# Reshaping an antibody interface against CbiX

The target was CbiX, a cobalamin biosynthesis protein from Comamonadaceae, and the sequence used may cover just one domain. Its binding site combined a helical surface, bearing hydrophobic and acidic side chains, with neighbouring loops that offered histidines, arginines and exposed backbone.

Target sequence: MNPSFDSGTGVVLFAHGSRDPLWRLPIDAVAERMKATYPELPVAVAFLELTQPDLPSTIEQMMKQGLSHVRIVPMFLGVGRHAREDLPEIVHGLSEAYPQMRFELLPAMGEHPAMTSLMARIAAGHENPAIDI

Starting antibody Fv: VH: QVQLVQSGAEVKKPGASVKVSCKASGYVFPVYKMEWVRQAPRQGLEWMGEIKLHNGKARLNQKFKDRVTMTRDTSTSTVYMELSSLRSEDTAVYYCAREFYLIAMDYWGQGTLVTVSS VL: DIVMTQTPLSLSVTPGQPASISCRSSQSLLESDGHIFLYWYLHKPGQPPQLLIYEASNRASGVPDRFSGSGSGTDFTLKISRVEAEDVGVYYCMQGLEYPLTFGGGTKVEIK

Folding the sequences together gives this model.
Amino acid sequence: MNPSFDSGTGVVLFAHGSRDPLWRLPIDAVAERMKATYPELPVAVAFLELTQPDLPSTIEQMMKQGLSHVRIVPMFLGVGRHAREDLPEIVHGLSEAYPQMRFELLPAMGEHPAMTSLMARIAAGHENPAIDI
Amino acid sequence: QVQLVQSGAEVKKPGASVKVSCKASGYVFPVYKMEWVRQAPRQGLEWMGEIKLHNGKARLNQKFKDRVTMTRDTSTSTVYMELSSLRSEDTAVYYCAREFYLIAMDYWGQGTLVTVSS
Amino acid sequence: DIVMTQTPLSLSVTPGQPASISCRSSQSLLESDGHIFLYWYLHKPGQPPQLLIYEASNRASGVPDRFSGSGSGTDFTLKISRVEAEDVGVYYCMQGLEYPLTFGGGTKVEIK
């Protein structure tokens, strides 16, 4: 079953940056898998700090591609109170700066039950865990 | 480049008010917060408060209570801090600083000296 | 309010030698998601404060790798592996966990 696509919708995988150039490789791997699996769904990686591109510049690029709706996916295991309070404020700021864009902030990836199950299977020693979706 | 340019030095008498401006450029203004920090002579840094730039709502250090007002003008990308009922101990350099989530205050204005004397 | 205590109050360092500054908070700065709300700033003479380290150990953009931060919970350290003349100034730790945001008392670093 394919996910629902709006022709003007894109996805931003939003992650912490690093001075280590290898840090981004797991995030990029998710983006590459999305491009292979969902070729009609634009996806980009944006970083909070230290690594290009940042979130505002990524949004500007998506606007130039004709997108009008962006799903922002925090690539975090979990969030504390500061993240729960600050990430919505950042998205409100984007809505103010880019009023013709619609933004949707998703829950942190690591809090999804499917991710919890996969991490538990890997931690228990499954080398090639299956995902039942 | 990110820049924060503050208004010039002020000399005030006790009981007066001062309004310091901070003009931002080089970044997407509403995405961030703006902090105000001061330093009195031979003293450390003291946080005065912050303002969310997308909605203008402020959170103030309780020490200043009703003496501080923070506002912003999105159309000019300018933030203002007004301190009223000035006392001699309010003599300080006042800084604006951009704030972003886990990075905290990454870019600072050049500072505005406010001198309160009779 | 979270009290931030820095030691020493001043350092006089021979150029090329290491320096170490301690900061202690009155409560843990570690949040439940693993983020540490401890920051280091350098206030050089005639300049505004400059962010050096965020989240206890991450160097800000443009900060040389001779600066390093460490620690967790309540005890934090800033190290300069080889002090240079341009490192002169007052170093402040700051906590960003709870309002009001609070700074340490500062550590003045001088060249002797």

All structures were computed, and each verdict below rests on a prediction about the interface, not on a measured affinity. HC and LC mark residues of the antibody's heavy and light chains, and residues without either label belong to the target. Numbering is sequential along each chain, not by an antibody scheme. Each mutant was made from the best design so far, called the reference, and compared with it.

## CDR-H3 and CDR-L3

The first mutant carried HC E99S, replacing a CDR-H3 glutamate that had no lasting contact with the target. Predicted binding was essentially unchanged, and the starting design remained the reference. Serine did not engage the target either, although HC Glu99's removal was accompanied by a loss of packing between LC Leu97 and target His82. The position probably contributed little directly.

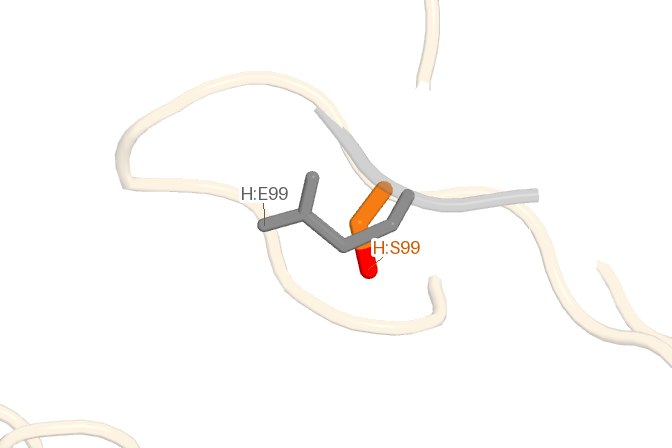
HC E99S is shown with the old side chain gray and the new one orange, with no target residue (blue in close-ups) near enough to draw. Only one of the repeated predictions is pictured each time, with dashes for its possible hydrogen bonds; a bond that most other predictions lack is treated as absent in the text.

LC L97F changed a CDR-L3 leucine that lay against target His82 and hydrogen-bonded to it through the backbone. Predicted affinity rose, and this mutant became the reference. LC Phe97 kept both interactions and added a backbone hydrogen bond to Arg81. Meanwhile, LC Gly96 lost its backbone bond to His82, and LC Glu98 its salt bridge with Arg81. The aromatic ring may have seated CDR-L3 more favorably against this target loop, outweighing those losses.

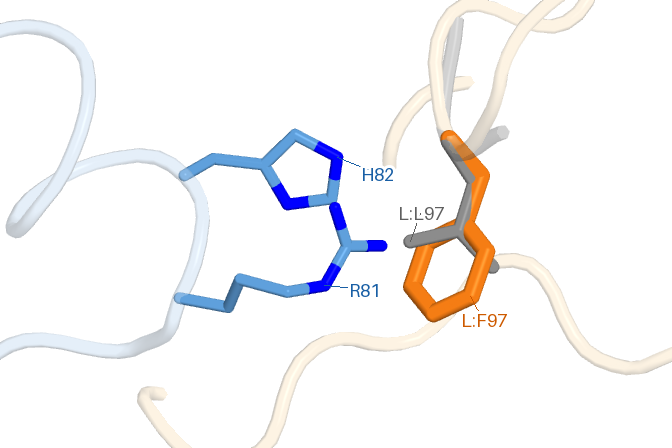
LC L97F is shown beside target Arg81 and His82.

HC I103N put a polar amide in place of an isoleucine resting on target Leu48 and Glu49. The replacement was predicted to be harmless, but it brought no gain and was not kept. Asparagine found no stable partner, and contacts shifted elsewhere: HC Leu102 reached His82 and Asp86, while HC Tyr101 left His82. This rearrangement may have offset the lost packing.

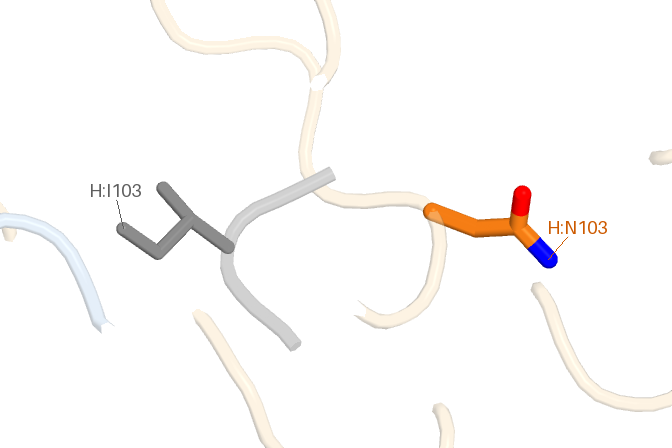
HC I103N is shown with the old binder laid onto the new pose and no target residue close enough to draw.

## The heavy chain along the helical surface

In CDR-H1, HC K33N removed a lysine that formed a salt bridge with target Asp86. Predicted binding was much weaker, so the lysine stayed. Asparagine only grazed Glu89, and LC His35 lost a hydrogen bond to His16. A short, neutral side chain was probably a poor substitute for a long, positive one near the acidic pair Asp86 and Glu89, whether or not that particular salt bridge was decisive.

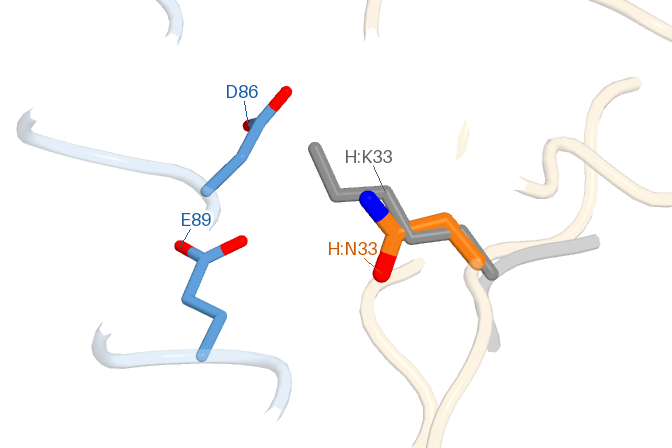
HC K33N appears with target Asp86 and Glu89.

HC F100M exchanged a CDR-H3 phenylalanine, in contact with target Leu48 and Ile90, for methionine. This was predicted to be helpful and was carried forward. In this model HC Met100 packed against Ile90 alone, so the contacts did not explain the gain. A flexible hydrophobic chain may simply have fitted the space more comfortably than a rigid ring.

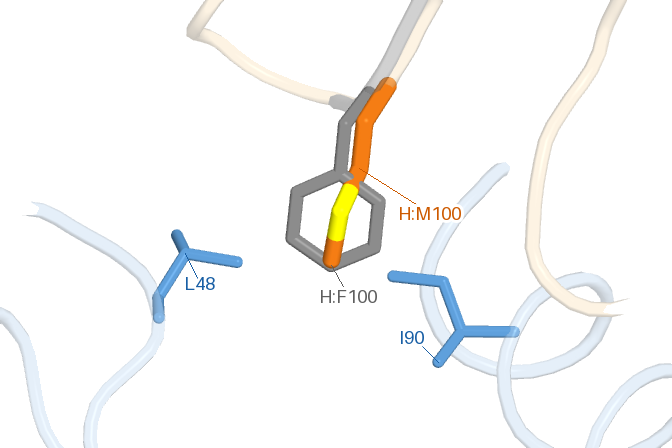
HC F100M is drawn with target Leu48 and Ile90.

HC V31T introduced a hydroxyl group where a CDR-H1 valine had leaned on target Leu94. Predicted affinity fell sharply, and the mutant was set aside. Threonine held no steady contact, HC Pro30 and HC His54 both left Gly93, and HC Met100 left Ile90. New contacts from HC Tyr32 to Asp86 and Ile90 evidently did not compensate. Because threonine and valine are similar in size and shape, polarity at a hydrophobic patch was the likely problem.

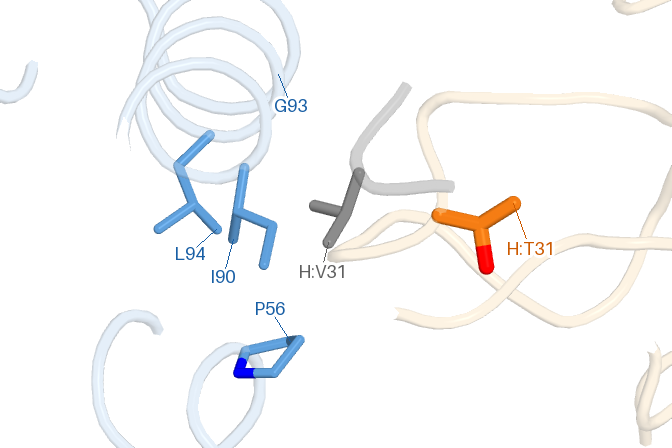
HC V31T is shown among target Pro56, Ile90, Gly93 and Leu94.

## The light chain against the target's loops

LC Y54N shortened a framework tyrosine that lay across target Glu49 and Leu50. There was little change in predicted binding, and the reference kept its tyrosine. Asparagine made no persistent contact, which suggested that the ring's packing had been worth little in this background.

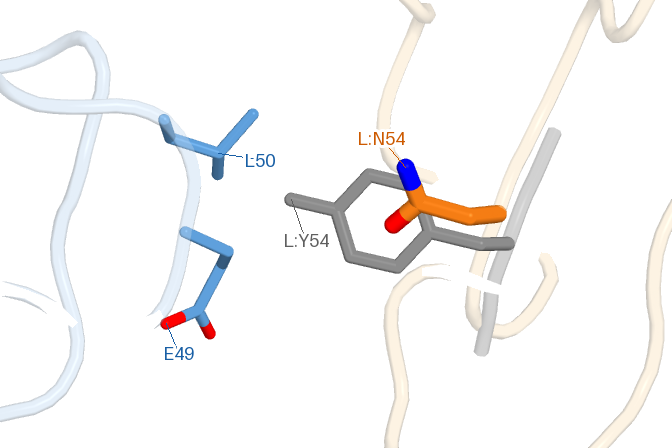
LC Y54N appears beside target Glu49 and Leu50.

The next mutant combined HC E99S with LC A60W. HC Glu99 still had no steady partner, while LC Ala60, in CDR-L2, made a backbone hydrogen bond to target Arg19. Predicted binding was stronger, and both replacements entered the reference.

LC Trp60 retained the backbone bond and added packing against Leu50, whereas HC Ser99 stayed out of contact. Target Arg19 gained a backbone hydrogen bond from LC Val63 and a salt bridge with LC Asp65, and LC Tyr54 hydrogen-bonded to Glu49. The backbone bond from LC Arg59 to Arg19 disappeared, as did the salt bridge between HC Lys33 and Asp86. Since HC E99S alone had been neutral, tryptophan was the likelier source of the gain, although it was never tested separately.

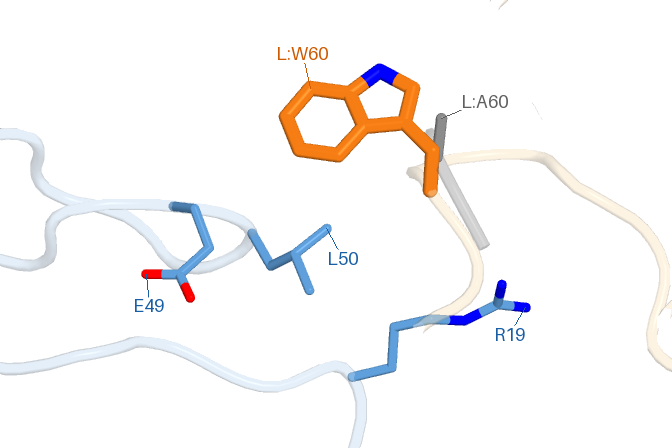
LC A60W is drawn with target Arg19, Glu49 and Leu50.

LC E31L placed leucine in CDR-L1, where glutamate had nestled against target Gly80 and Arg81 and hydrogen-bonded to the backbone of Arg81 and His82, as well as to the His82 side chain. The change was predicted to be very harmful and was dropped. The model could not place the leucine with confidence, so its contacts were unknown. A hydrocarbon side chain cannot accept hydrogen bonds as a carboxylate does, and the replacement probably removed an anchor for this loop.

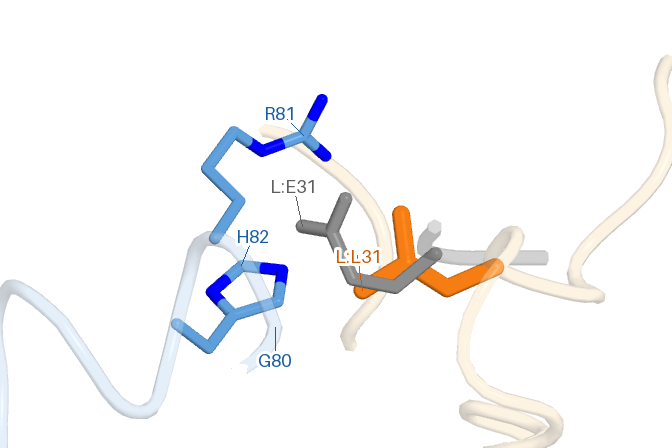
LC E31L is shown with target Gly80, Arg81 and His82.

## Around target Leu48 and His82

HC L102Y enlarged a CDR-H3 leucine that only brushed target His16 and Leu48. Predicted affinity fell, and leucine was retained. Yet tyrosine hydrogen-bonded to His16 and Glu49 and packed against both, as well as Leu48. The contacts alone did not account for the result. Crowding, or the cost of stripping water from polar groups, may have outweighed them.

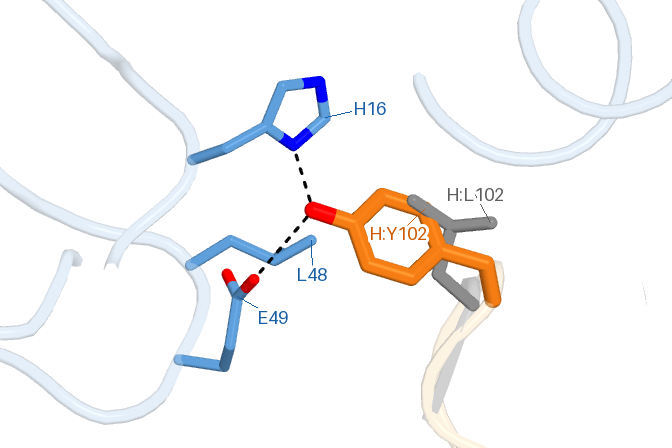
HC L102Y appears with target His16, Leu48 and Glu49.

Next door, HC Y101W replaced a tyrosine surrounded by target Leu48, His82, Ala83, Asp86 and Leu87. Predicted affinity held about level, leaving the reference as it was. Tryptophan kept most of these neighbours but traded His82 for Phe76. At target Arg19, the LC Arg59 backbone bond returned and the LC Asp65 salt bridge was lost. The pocket seemed to accept either aromatic side chain.

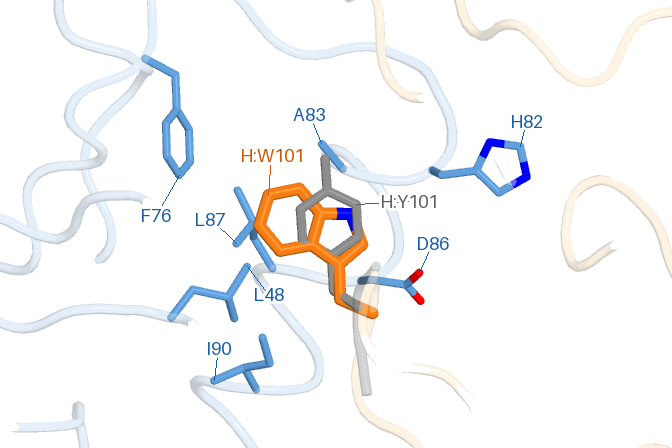
HC Y101W is shown among target Leu48, Phe76, His82, Ala83, Asp86, Leu87 and Ile90.

LC F37Y added a hydroxyl to a CDR-L1 ring that sat against target His82. This replacement was predicted to be neutral and was not adopted. Tyrosine made the same contact and no new hydrogen bond to the target, so the shared ring probably did the work.

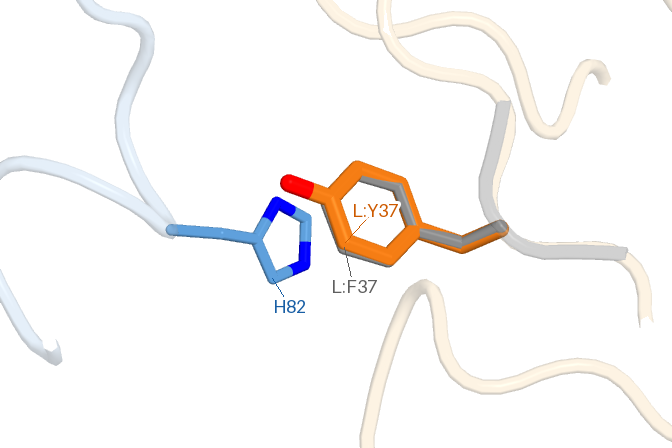
LC F37Y is drawn beside target His82.

## CDR-H1 together with the CDR3 loops

HC V31S was paired with LC G96D. In the reference, HC Val31 packed against target Gly93 and Leu94, while LC Gly96 scarcely reached His82. Predicted binding was far weaker, and neither replacement was kept. Serine formed a hydrogen bond to the Leu94 backbone in place of valine's packing, aspartate remained at the fringe of His82, and LC Asp65 lost its salt bridge with Arg19. The result was consistent with HC V31T, but the aspartate could also have contributed.

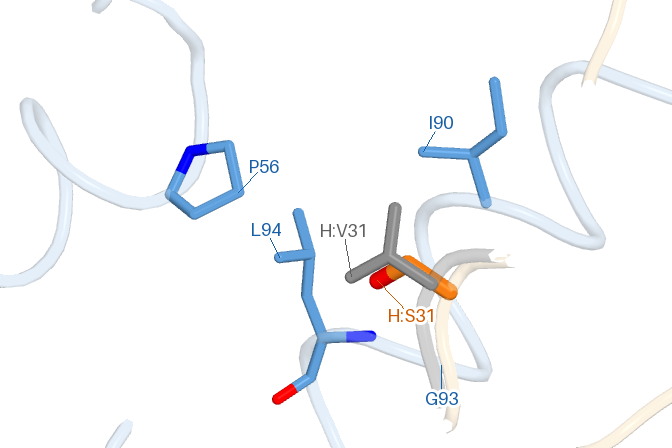
HC V31S appears with target Pro56, Ile90, Gly93 and Leu94.

Another pair joined HC V28T with HC M100L. HC Val28 touched target Pro56, and HC Met100 by now contacted both Leu48 and Ile90. Predicted affinity barely moved, so the reference stood. Threonine stayed against Pro56 and added packing and a hydrogen bond with Tyr98, while leucine kept methionine's partners. Both replacements seemed tolerated, though opposing effects could have cancelled.

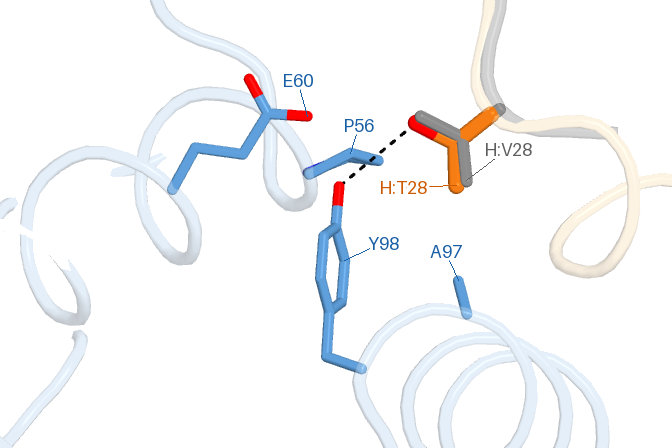
HC V28T is shown with target Pro56, Glu60, Ala97 and Tyr98.

## The interface as a whole

The best design overall carried HC E99S, HC F100M, LC A60W and LC L97F. Its predicted binding was much stronger than that of the starting antibody, and its interface was modelled with confidence.

Final antibody Fv: VH: QVQLVQSGAEVKKPGASVKVSCKASGYVFPVYKMEWVRQAPRQGLEWMGEIKLHNGKARLNQKFKDRVTMTRDTSTSTVYMELSSLRSEDTAVYYCARSMYLIAMDYWGQGTLVTVSS VL: DIVMTQTPLSLSVTPGQPASISCRSSQSLLESDGHIFLYWYLHKPGQPPQLLIYEASNRWSGVPDRFSGSGSGTDFTLKISRVEAEDVGVYYCMQGFEYPLTFGGGTKVEIK

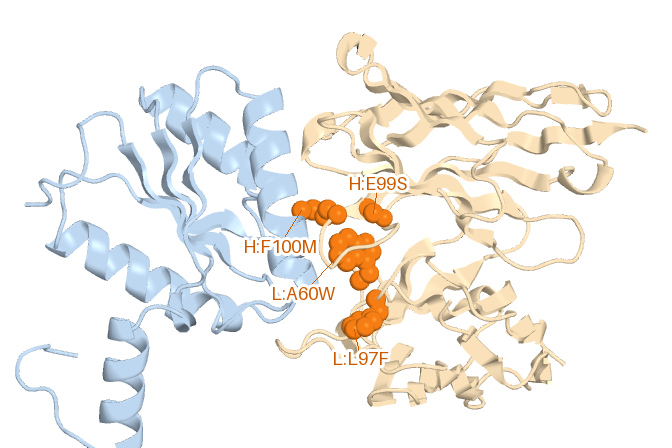
The whole final complex is shown with the target pale blue, the antibody pale orange and the side chains that differ from the start as orange spheres.

On the heavy chain, the predictions favored hydrophobic side chains against the target's nonpolar patches: valine at HC 31 against Leu94, methionine over phenylalanine at HC 100 near Ile90 (with leucine a plausible alternative), and an aromatic ring at HC 101. They also preferred lysine to asparagine at HC 33, near the acidic part of the helix, even though its salt bridge was absent from the final model.

On the light chain, they favored glutamate at LC 31 to hydrogen-bond with the Arg81–His82 loop, aromatic rings at LC 37 and LC 97 against His82, and probably tryptophan at LC 60 against Leu50. HC 99, HC 103 and LC 54 tolerated the replacements tried.

The predictions argued against polar side chains at HC 31, a hydrophobic one at LC 31, and the bulk of tyrosine at HC 102, where extra contacts came with weaker predicted binding.